Scientist: The target is an Hpt domain-containing protein from Oligoflexales: MLIEVDKELEDVFPVYIRNRQEDLMNLEISLERKDFDVLKQIGHKVAGNAAGYGLQDLGKFAKDLESSAADKKLDECQKLVVQMKDYIKGLELKFV

The starting minibinder is: MTLDEIEEELKEGSERTFRRGKRLLSIVREAAERAGKEEEYEEAAYEFAVALHAAMQAFMELIDLVKAMKKAEAQ

A model of the two together, with the target as the first chain:
């Protein structure tokens, strides 16, 4: 969806997104391997940084992923990774 | 300095570092535009953004370390 983002973030946002795309690749690998420690670590990281970029929904998905991974709820982790992927794919940005 | 105070100092330092990094890029961008050096700016800004994001992650790791130290002290 359209997200209005502080214009000062314009030059740092592409690298932020590239890093999240790399995280999504690692999340998908970790799902296949049932590596709950990596799922939890990436969830924690993204939950900590997403709000600073105005991506509050991404941060919530990531926090839930951290919690679901800690509880070893694989099906929930899989749903949350799909939600994070769709969120990034559907982003449209307006720098204001 | 207590662990609570150290954690707060790290959070404040992290916020200041990010804010200043963004501001410096904006300043250099304007100068580059006046000089007709936009392409060179974009290349340098990309590398600066990579380093800045790595620094922000390092701040988060130090904050997590202090949180773990606080948890150990409470036991």
């Amino acid at each position: 969806m359209l997200i209005e983002v502080d214009k000062e973030l314009e030059d740092v946002f592409p690298v932020y997104i590239r890093n999240r795309q790399e995280d999504l690749m690692n999340l998908e690998i970790s799902l296949e391997r049932k590596d709950f420690d990596v799922l939890k670590q990436i969830g924690h990281k993204v939950a900590g940084n997403a709000a600073g970029y105005g991506l509050q929904d991404l941060g919530k998905f990531a926090k839930d992923l951290e919690s679901s991974a800690a509880d070893k709820k694989l099906d929930e982790c899989q749903k949350l990774v799909v939600q994070m992927k769709d969120y990034i794919k559907g982003l449209e940005l307006k720098f204001v | 300095m207590t662990l609570d105070e150290i954690e707060e100092e790290l959070k404040e330092g992290s916020e200041r570092t990010f804010r200043r990094g963004k501001r410096l890029l904006s300043i250099v961008r304007e100068a580059a535009e006046r000089a007709g050096k936009e392409e060179e700016y974009e290349e340098a800004a990309y590398e600066f953004a990579v380093a800045l994001h790595a620094a922000m992650q390092a701040f988060m790791e130090l904050i997590d370390l202090v949180k773990a130290m606080k948890k150990a002290e409470a036991q």

Colleague: All structures and outcomes here are computed predictions, with no experimental support.

Scientist: What happens with A49V/H53N in the binder's second helix?

Colleague: That variant is far inferior to the starting design by the score. Binder Ala49 and His53 both rest against target Val12 and Val15, and His53 hydrogen-bonds to target Tyr53 and the Val12 backbone. The variant has no reliable placement. Valine may crowd the site, or asparagine may cover it poorly.

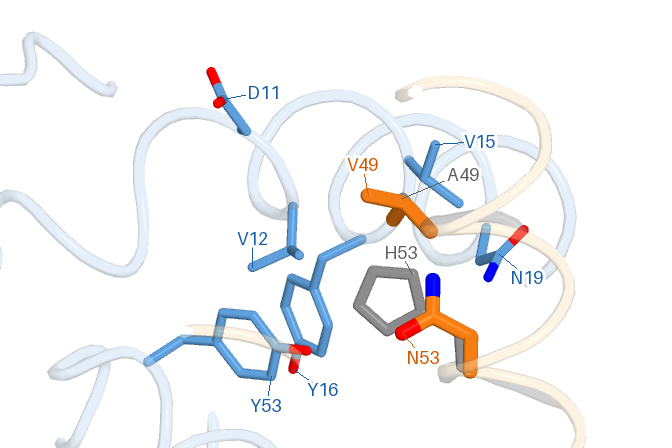
H53N/A49V overlaid on the earlier pose near target Val12, Val15 and Tyr53, with old side chains gray, new ones orange and target residues blue. Here and below, any dashes link polar atoms that lie close in one sampled model; the text goes by what most predictions agree on, which may be fewer bonds.

Scientist: And K11F/A49S/H53V/M60L?

Colleague: By the score it is far inferior to the start, with no dependable docking. Binder Lys11 has no lasting contact to lose, but the other mutations alter residues facing target Val12, Val15, His44 and Lys45. Polar serine may suit the valines poorly, though no single mutation can be blamed.

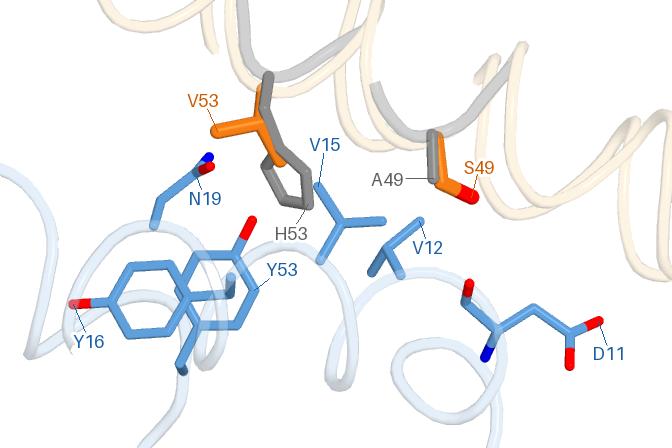
H53V/A49S overlaid on the earlier pose near target Val12, Val15 and Tyr16.

Scientist: How does Y46W/L52E fare?

Colleague: It is far inferior by the score. Binder Tyr46 lies against target Val15 and hydrogen-bonds to Arg18, while binder Leu52 grazes target Val12. The new contacts are uncertain, but a bulkier ring or a charge beside that hydrophobic patch could be costly.

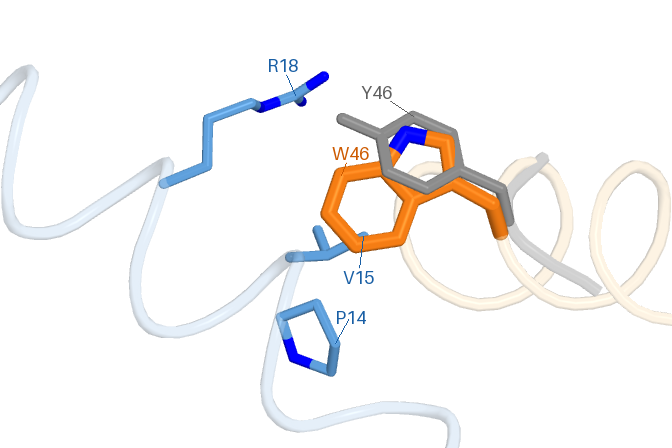
Y46W overlaid on the earlier pose near target Pro14, Val15 and Arg18.

Scientist: What about L52I/M60A?

Colleague: The score puts it about level, so the start remains the best design so far. Binder Ile52 grazes target Val12 just as leucine does. Binder Ala60 gives up methionine's contact with target His44 and Lys45, and binder Lys22 leaves target Leu9. This suggests that the methionine's packing is dispensable.

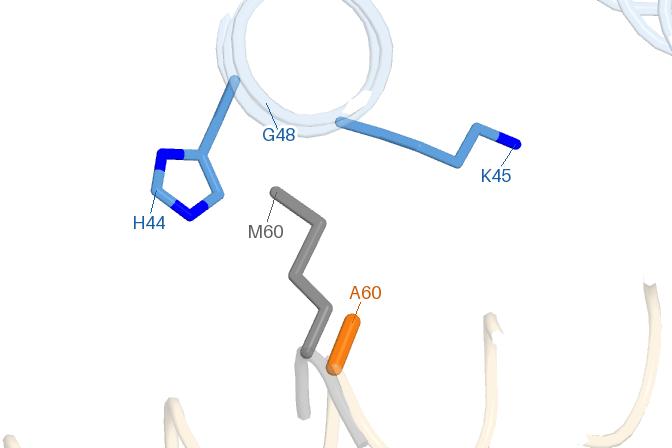
M60A beside target His44, Lys45 and Gly48.

Scientist: What comes of Y41F/L52Y?

Colleague: A far inferior design by the score, with no settled position on the target. Phenylalanine lacks the hydroxyl that lets binder Tyr41 hydrogen-bond to target Asp11. That loss may matter, as may a large ring at binder position 52, near target Val12.

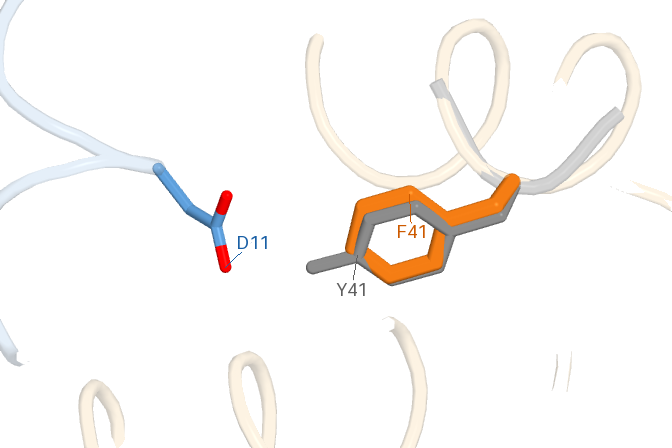
Y41F beside target Asp11.

Scientist: And Y46R/D64R?

Colleague: This pair is far inferior by the score. Binder Tyr46 and Asp64 hydrogen-bond to target Arg18 and His44, respectively. The arginines cannot be located reliably, but one plausibly repels Arg18, and the other removes an acceptor suited to histidine.

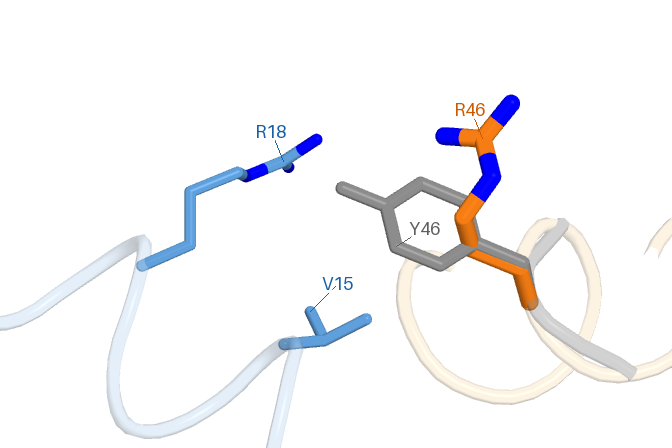
Y46R overlaid on the earlier pose near target Val15 and Arg18.

Scientist: Where does H53Y/Q57D/M60L/A72E land?

Colleague: It is far inferior by the score, and its docking is unresolved. Binder Gln57 and Met60 originally touch target Lys45, while binder Ala72 has no steady partner. Tyrosine may be too large for the space binder His53 fills beside target Val15 and Tyr16, but its effect is not isolated.

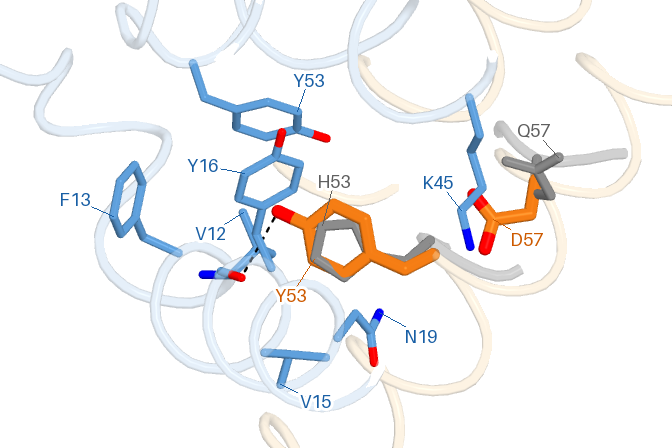
H53Y/Q57D near target Val12, Val15, Tyr16 and Lys45.

Scientist: How about A49W/D64N?

Colleague: By the score, it is far inferior to the start. Tryptophan replaces a tiny side chain tucked against target Val12 and Val15, and asparagine removes the charge beside target His44. No trustworthy complex emerges, and crowding at the valines is a likely cause.

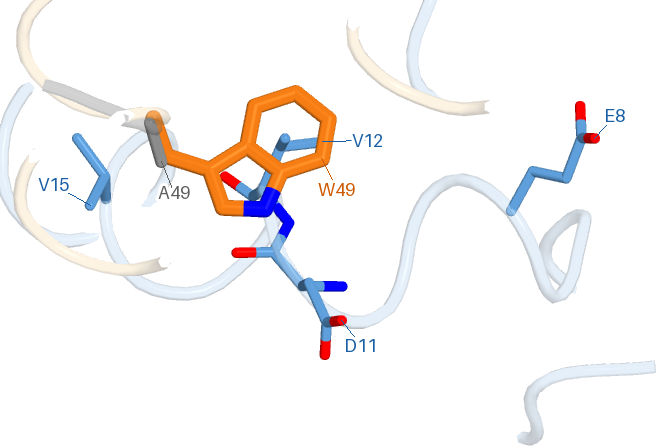
A49W overlaid on the earlier pose near target Val12 and Val15.

Scientist: What does H53V/Q57E do?

Colleague: It is far superior by the score and becomes the best design so far. Binder Val53 keeps contact with target Val12 and Val15, giving up histidine's hydrogen bonds and its contacts with target Tyr16 and Tyr53. Binder position 57 trades packing against target Lys45 for a salt bridge to Arg20.

Elsewhere, binder Arg23 pairs with target Glu8 and binder Met60 reaches target Gly48, while binder Tyr46 and Ala49 slip off target Val15. The new charge pairs may drive the gain, though the mutations arrive together. H53V also appears in an earlier, far inferior variant, so valine is no guarantee.

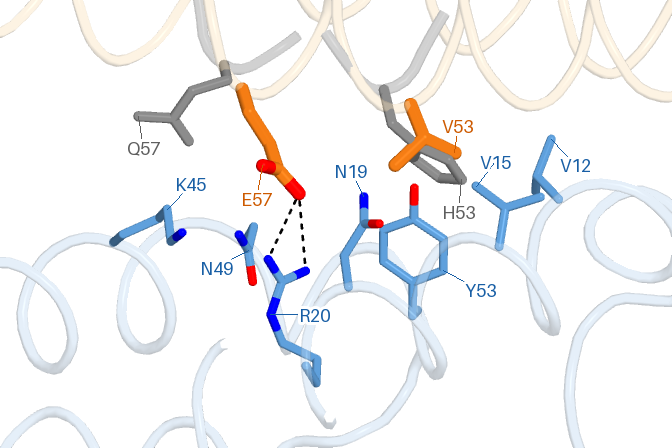
H53V/Q57E near target Val12, Val15, Arg20 and Lys45.

Scientist: On that background, what about F18L/A49L?

Colleague: The result is far inferior by the score, with no credible placement. Binder Phe18 covers target Leu9, Val12 and Tyr53, and binder Ala49 sits against that same valine. Leucine could be too small for the first site and too big for the second.

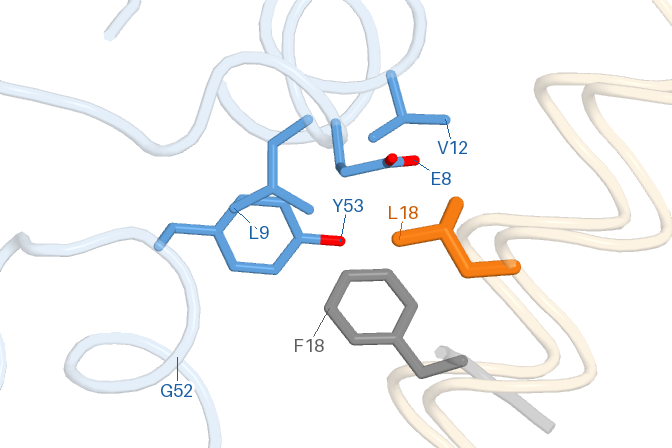
F18L near target Glu8, Leu9, Val12 and Tyr53.

Scientist: And F18L/R29I?

Colleague: That is also far inferior by the score. It removes both the aromatic ring and the charge that pairs binder Arg29 with target Asp11, leaving the complex uncertain. Two setbacks with F18L suggest that the ring matters, although it never changes alone.

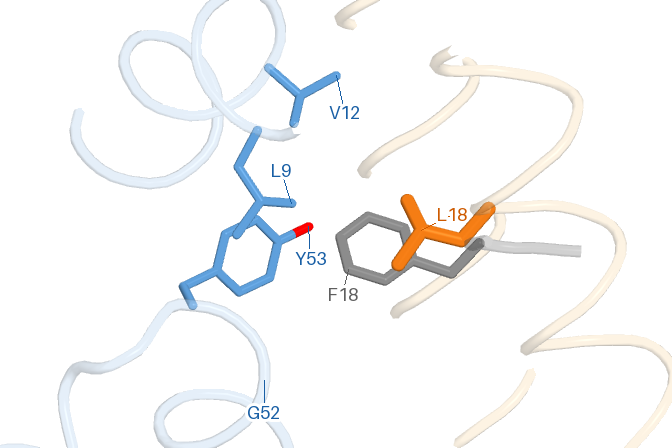
F18L near target Leu9, Val12, Gly52 and Tyr53.

Scientist: What happens with R29N/Y41S/V53W/M60V?

Colleague: The score rates it far inferior, and its contacts cannot be trusted. Binder Arg29 and Tyr41, both partners of target Asp11, become shorter residues that may not reach it. Tryptophan may crowd target Val12 and Val15, while binder Val60 has less reach toward target His44, Lys45 and Gly48.

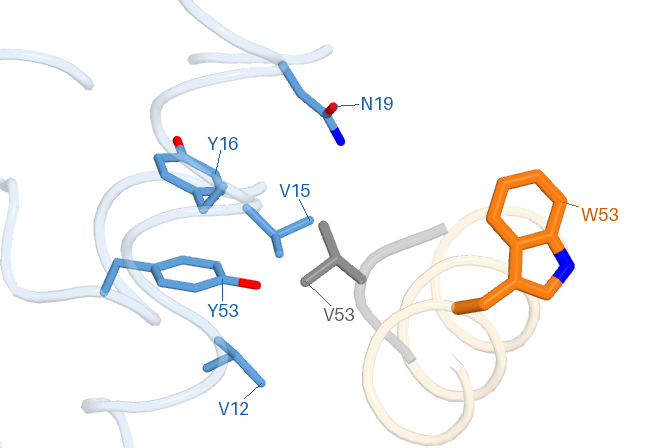
V53W overlaid on the earlier pose near target Val12, Val15 and Tyr16.

Scientist: How does E42K/Y46E/M60Q/E61N compare?

Colleague: It is superior by the score, and all four mutations carry forward. Binder Lys42 has no steady contact, but replaces a negative charge close to target Asp11. Binder Glu46 forms a salt bridge with target Arg18 in place of tyrosine's hydrogen bond. Binder Gln60 only brushes target His44 and Gly48, and position 61 has no lasting partner before or after.

Binder Lys22 also gains a salt bridge to target Asp6. Binder Ala49 regains target Val15, and target Val12 gains binder Leu52 while losing binder Phe18 and Val53. Better charge matching is a reasonable explanation, without crediting any one mutation.

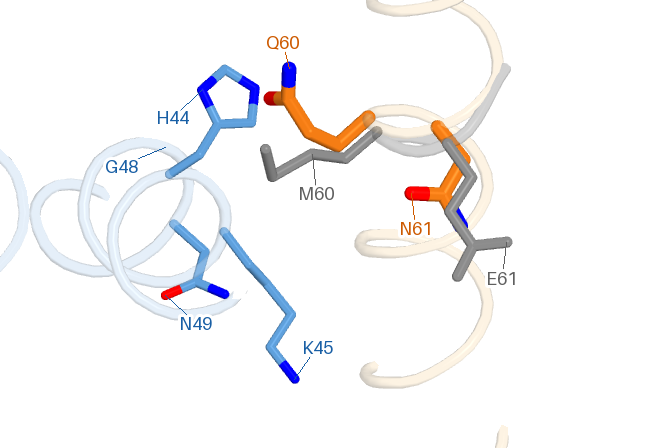
M60Q/E61N near target His44, Lys45, Gly48 and Asn49.

Scientist: What about R23F/E57R?

Colleague: By the score it is far inferior to the best design so far, with no reliable docking. The binder loses the side chains that form salt bridges to target Glu8 and Arg20. Binder Arg57 would probably also repel target Arg20.

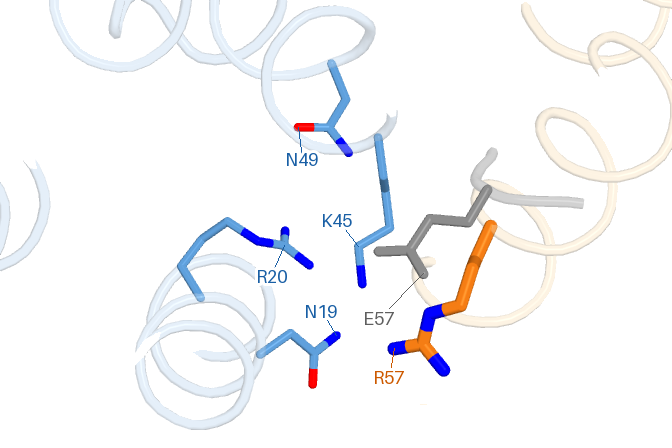
E57R near target Asn19, Arg20 and Lys45.

Scientist: And R23N/E46R?

Colleague: This one is inferior by the score. Binder Asn23 holds target Glu8 through a hydrogen bond instead of a salt bridge and packing. Binder Arg46 loses the pairing with target Arg18 and finds no steady substitute, while binder Leu52 leaves target Val12. The lost charge pairs plausibly account for the decline.

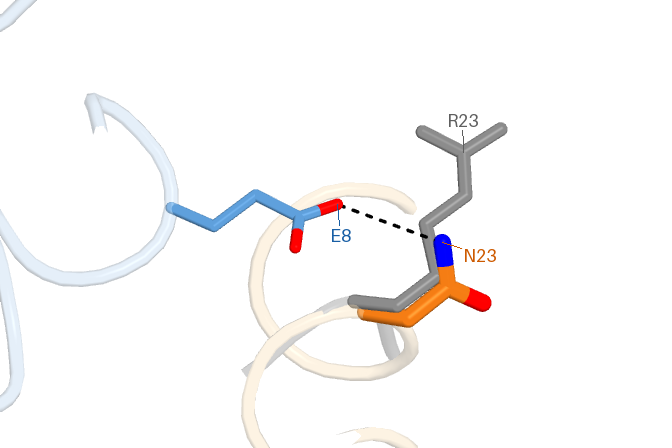
R23N beside target Glu8.

Scientist: Where does K22R/L25M stand?

Colleague: It is far inferior by the score. Yet binder Arg22 keeps lysine's salt bridge to target Asp6 and its packing against Glu8 and Leu9, and binder Met25 meets target Asp11 and Val12 more fully than leucine does. Target Val12 exchanges binder Leu52 for Phe18. These contacts do not explain so large a drop.

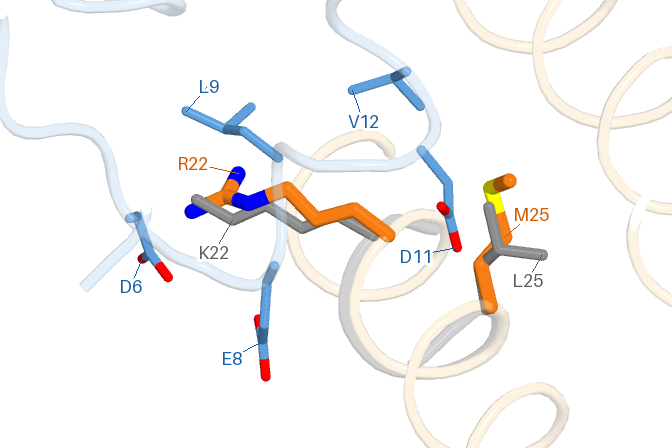
K22R/L25M near target Asp6, Glu8, Leu9, Asp11 and Val12.

Scientist: What comes of L25Q/E46Y/V53F/Q60M?

Colleague: A far inferior variant by the score, whose placement is unresolved. Binder Tyr46 and Met60 restore starting residues, sacrificing the salt bridge to target Arg18. Binder Gln25 puts a polar group near target Asp11 and Val12, and binder Phe53 may be too bulky against target Val15, as tyrosine and tryptophan may be.

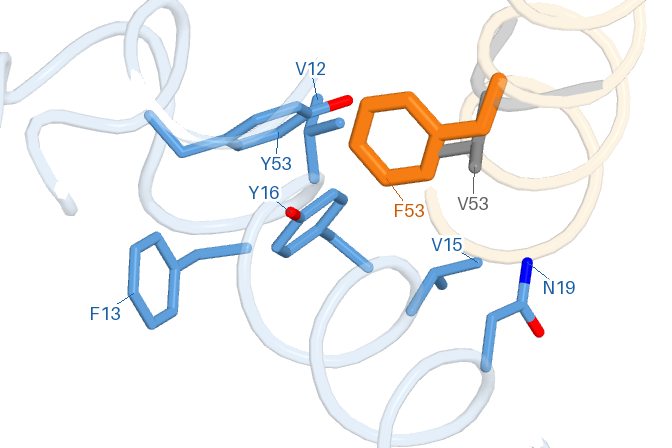
V53F overlaid on the earlier pose near target Val12, Val15 and Tyr16.

Scientist: How does R23H/I63T fare?

Colleague: It is superior by the score, and both mutations are kept. Binder His23 still lies against target Glu8, with a hydrogen bond replacing the salt bridge, so that charge pair appears optional. Neither isoleucine nor threonine at binder position 63 steadily touches the target. Nearby, binder Gln60 now hydrogen-bonds to the backbone of target His44 and Lys45 and rests against Lys45. That may explain the gain, though either mutation could be responsible.

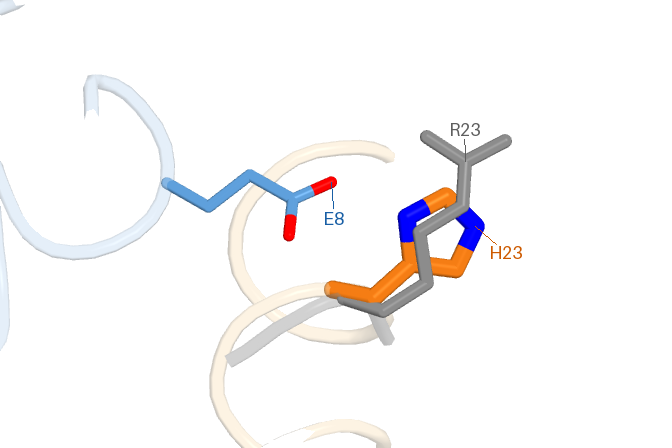
R23H beside target Glu8.

Scientist: Which design is best overall?

Colleague: That one, which is far superior to the start by the score and has a confidently predicted interface. It carries R23H/E42K/Y46E/H53V/Q57E/M60Q/E61N/I63T.

Its sequence is: MTLDEIEEELKEGSERTFRRGKHLLSIVREAAERAGKEEEYKEAAEEFAVALVAAMEAFQNLTDLVKAMKKAEAQ

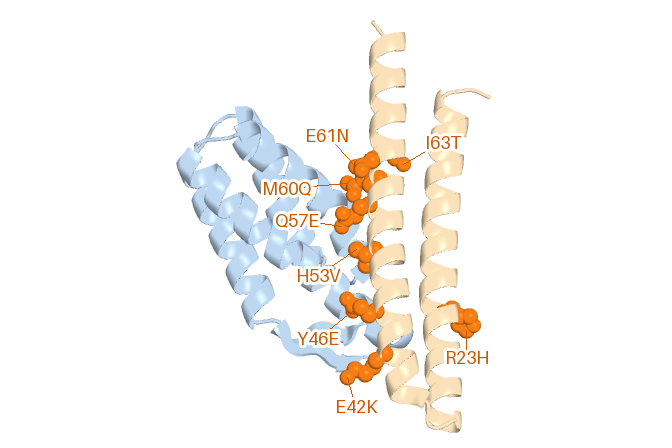
The whole final complex, with the target pale blue, the binder pale orange and side chains that differ from the start as orange spheres.

Scientist: What does this target want from a binder?

Colleague: The predictions favor a compact hydrophobic center surrounded by matching polar groups. Binder Ala49, Val50, Leu52 and Val53 cover target Val12 and Val15, while the aromatic binder Phe18 meets target Leu9 and Tyr53.

Around that center, they favor glutamates at binder positions 46 and 57, facing target Arg18 and Arg20. The target's acidic stretch takes positive charges and hydrogen-bond donors: binder Lys22 for Asp6, binder His23 for Glu8, binder Arg29 for Glu10 and Asp11, and binder Tyr41 for Asp11. Binder Gln60 and Asp64 supply hydrogen bonds around target His44 and Lys45.

The predictions argue against enlarging binder Ala49, placing large aromatics at 53, putting arginine at 46 or 57, shrinking Phe18, or stripping target Asp11 of its partners. Every variant combines mutations, so these preferences remain inferences about predicted binding.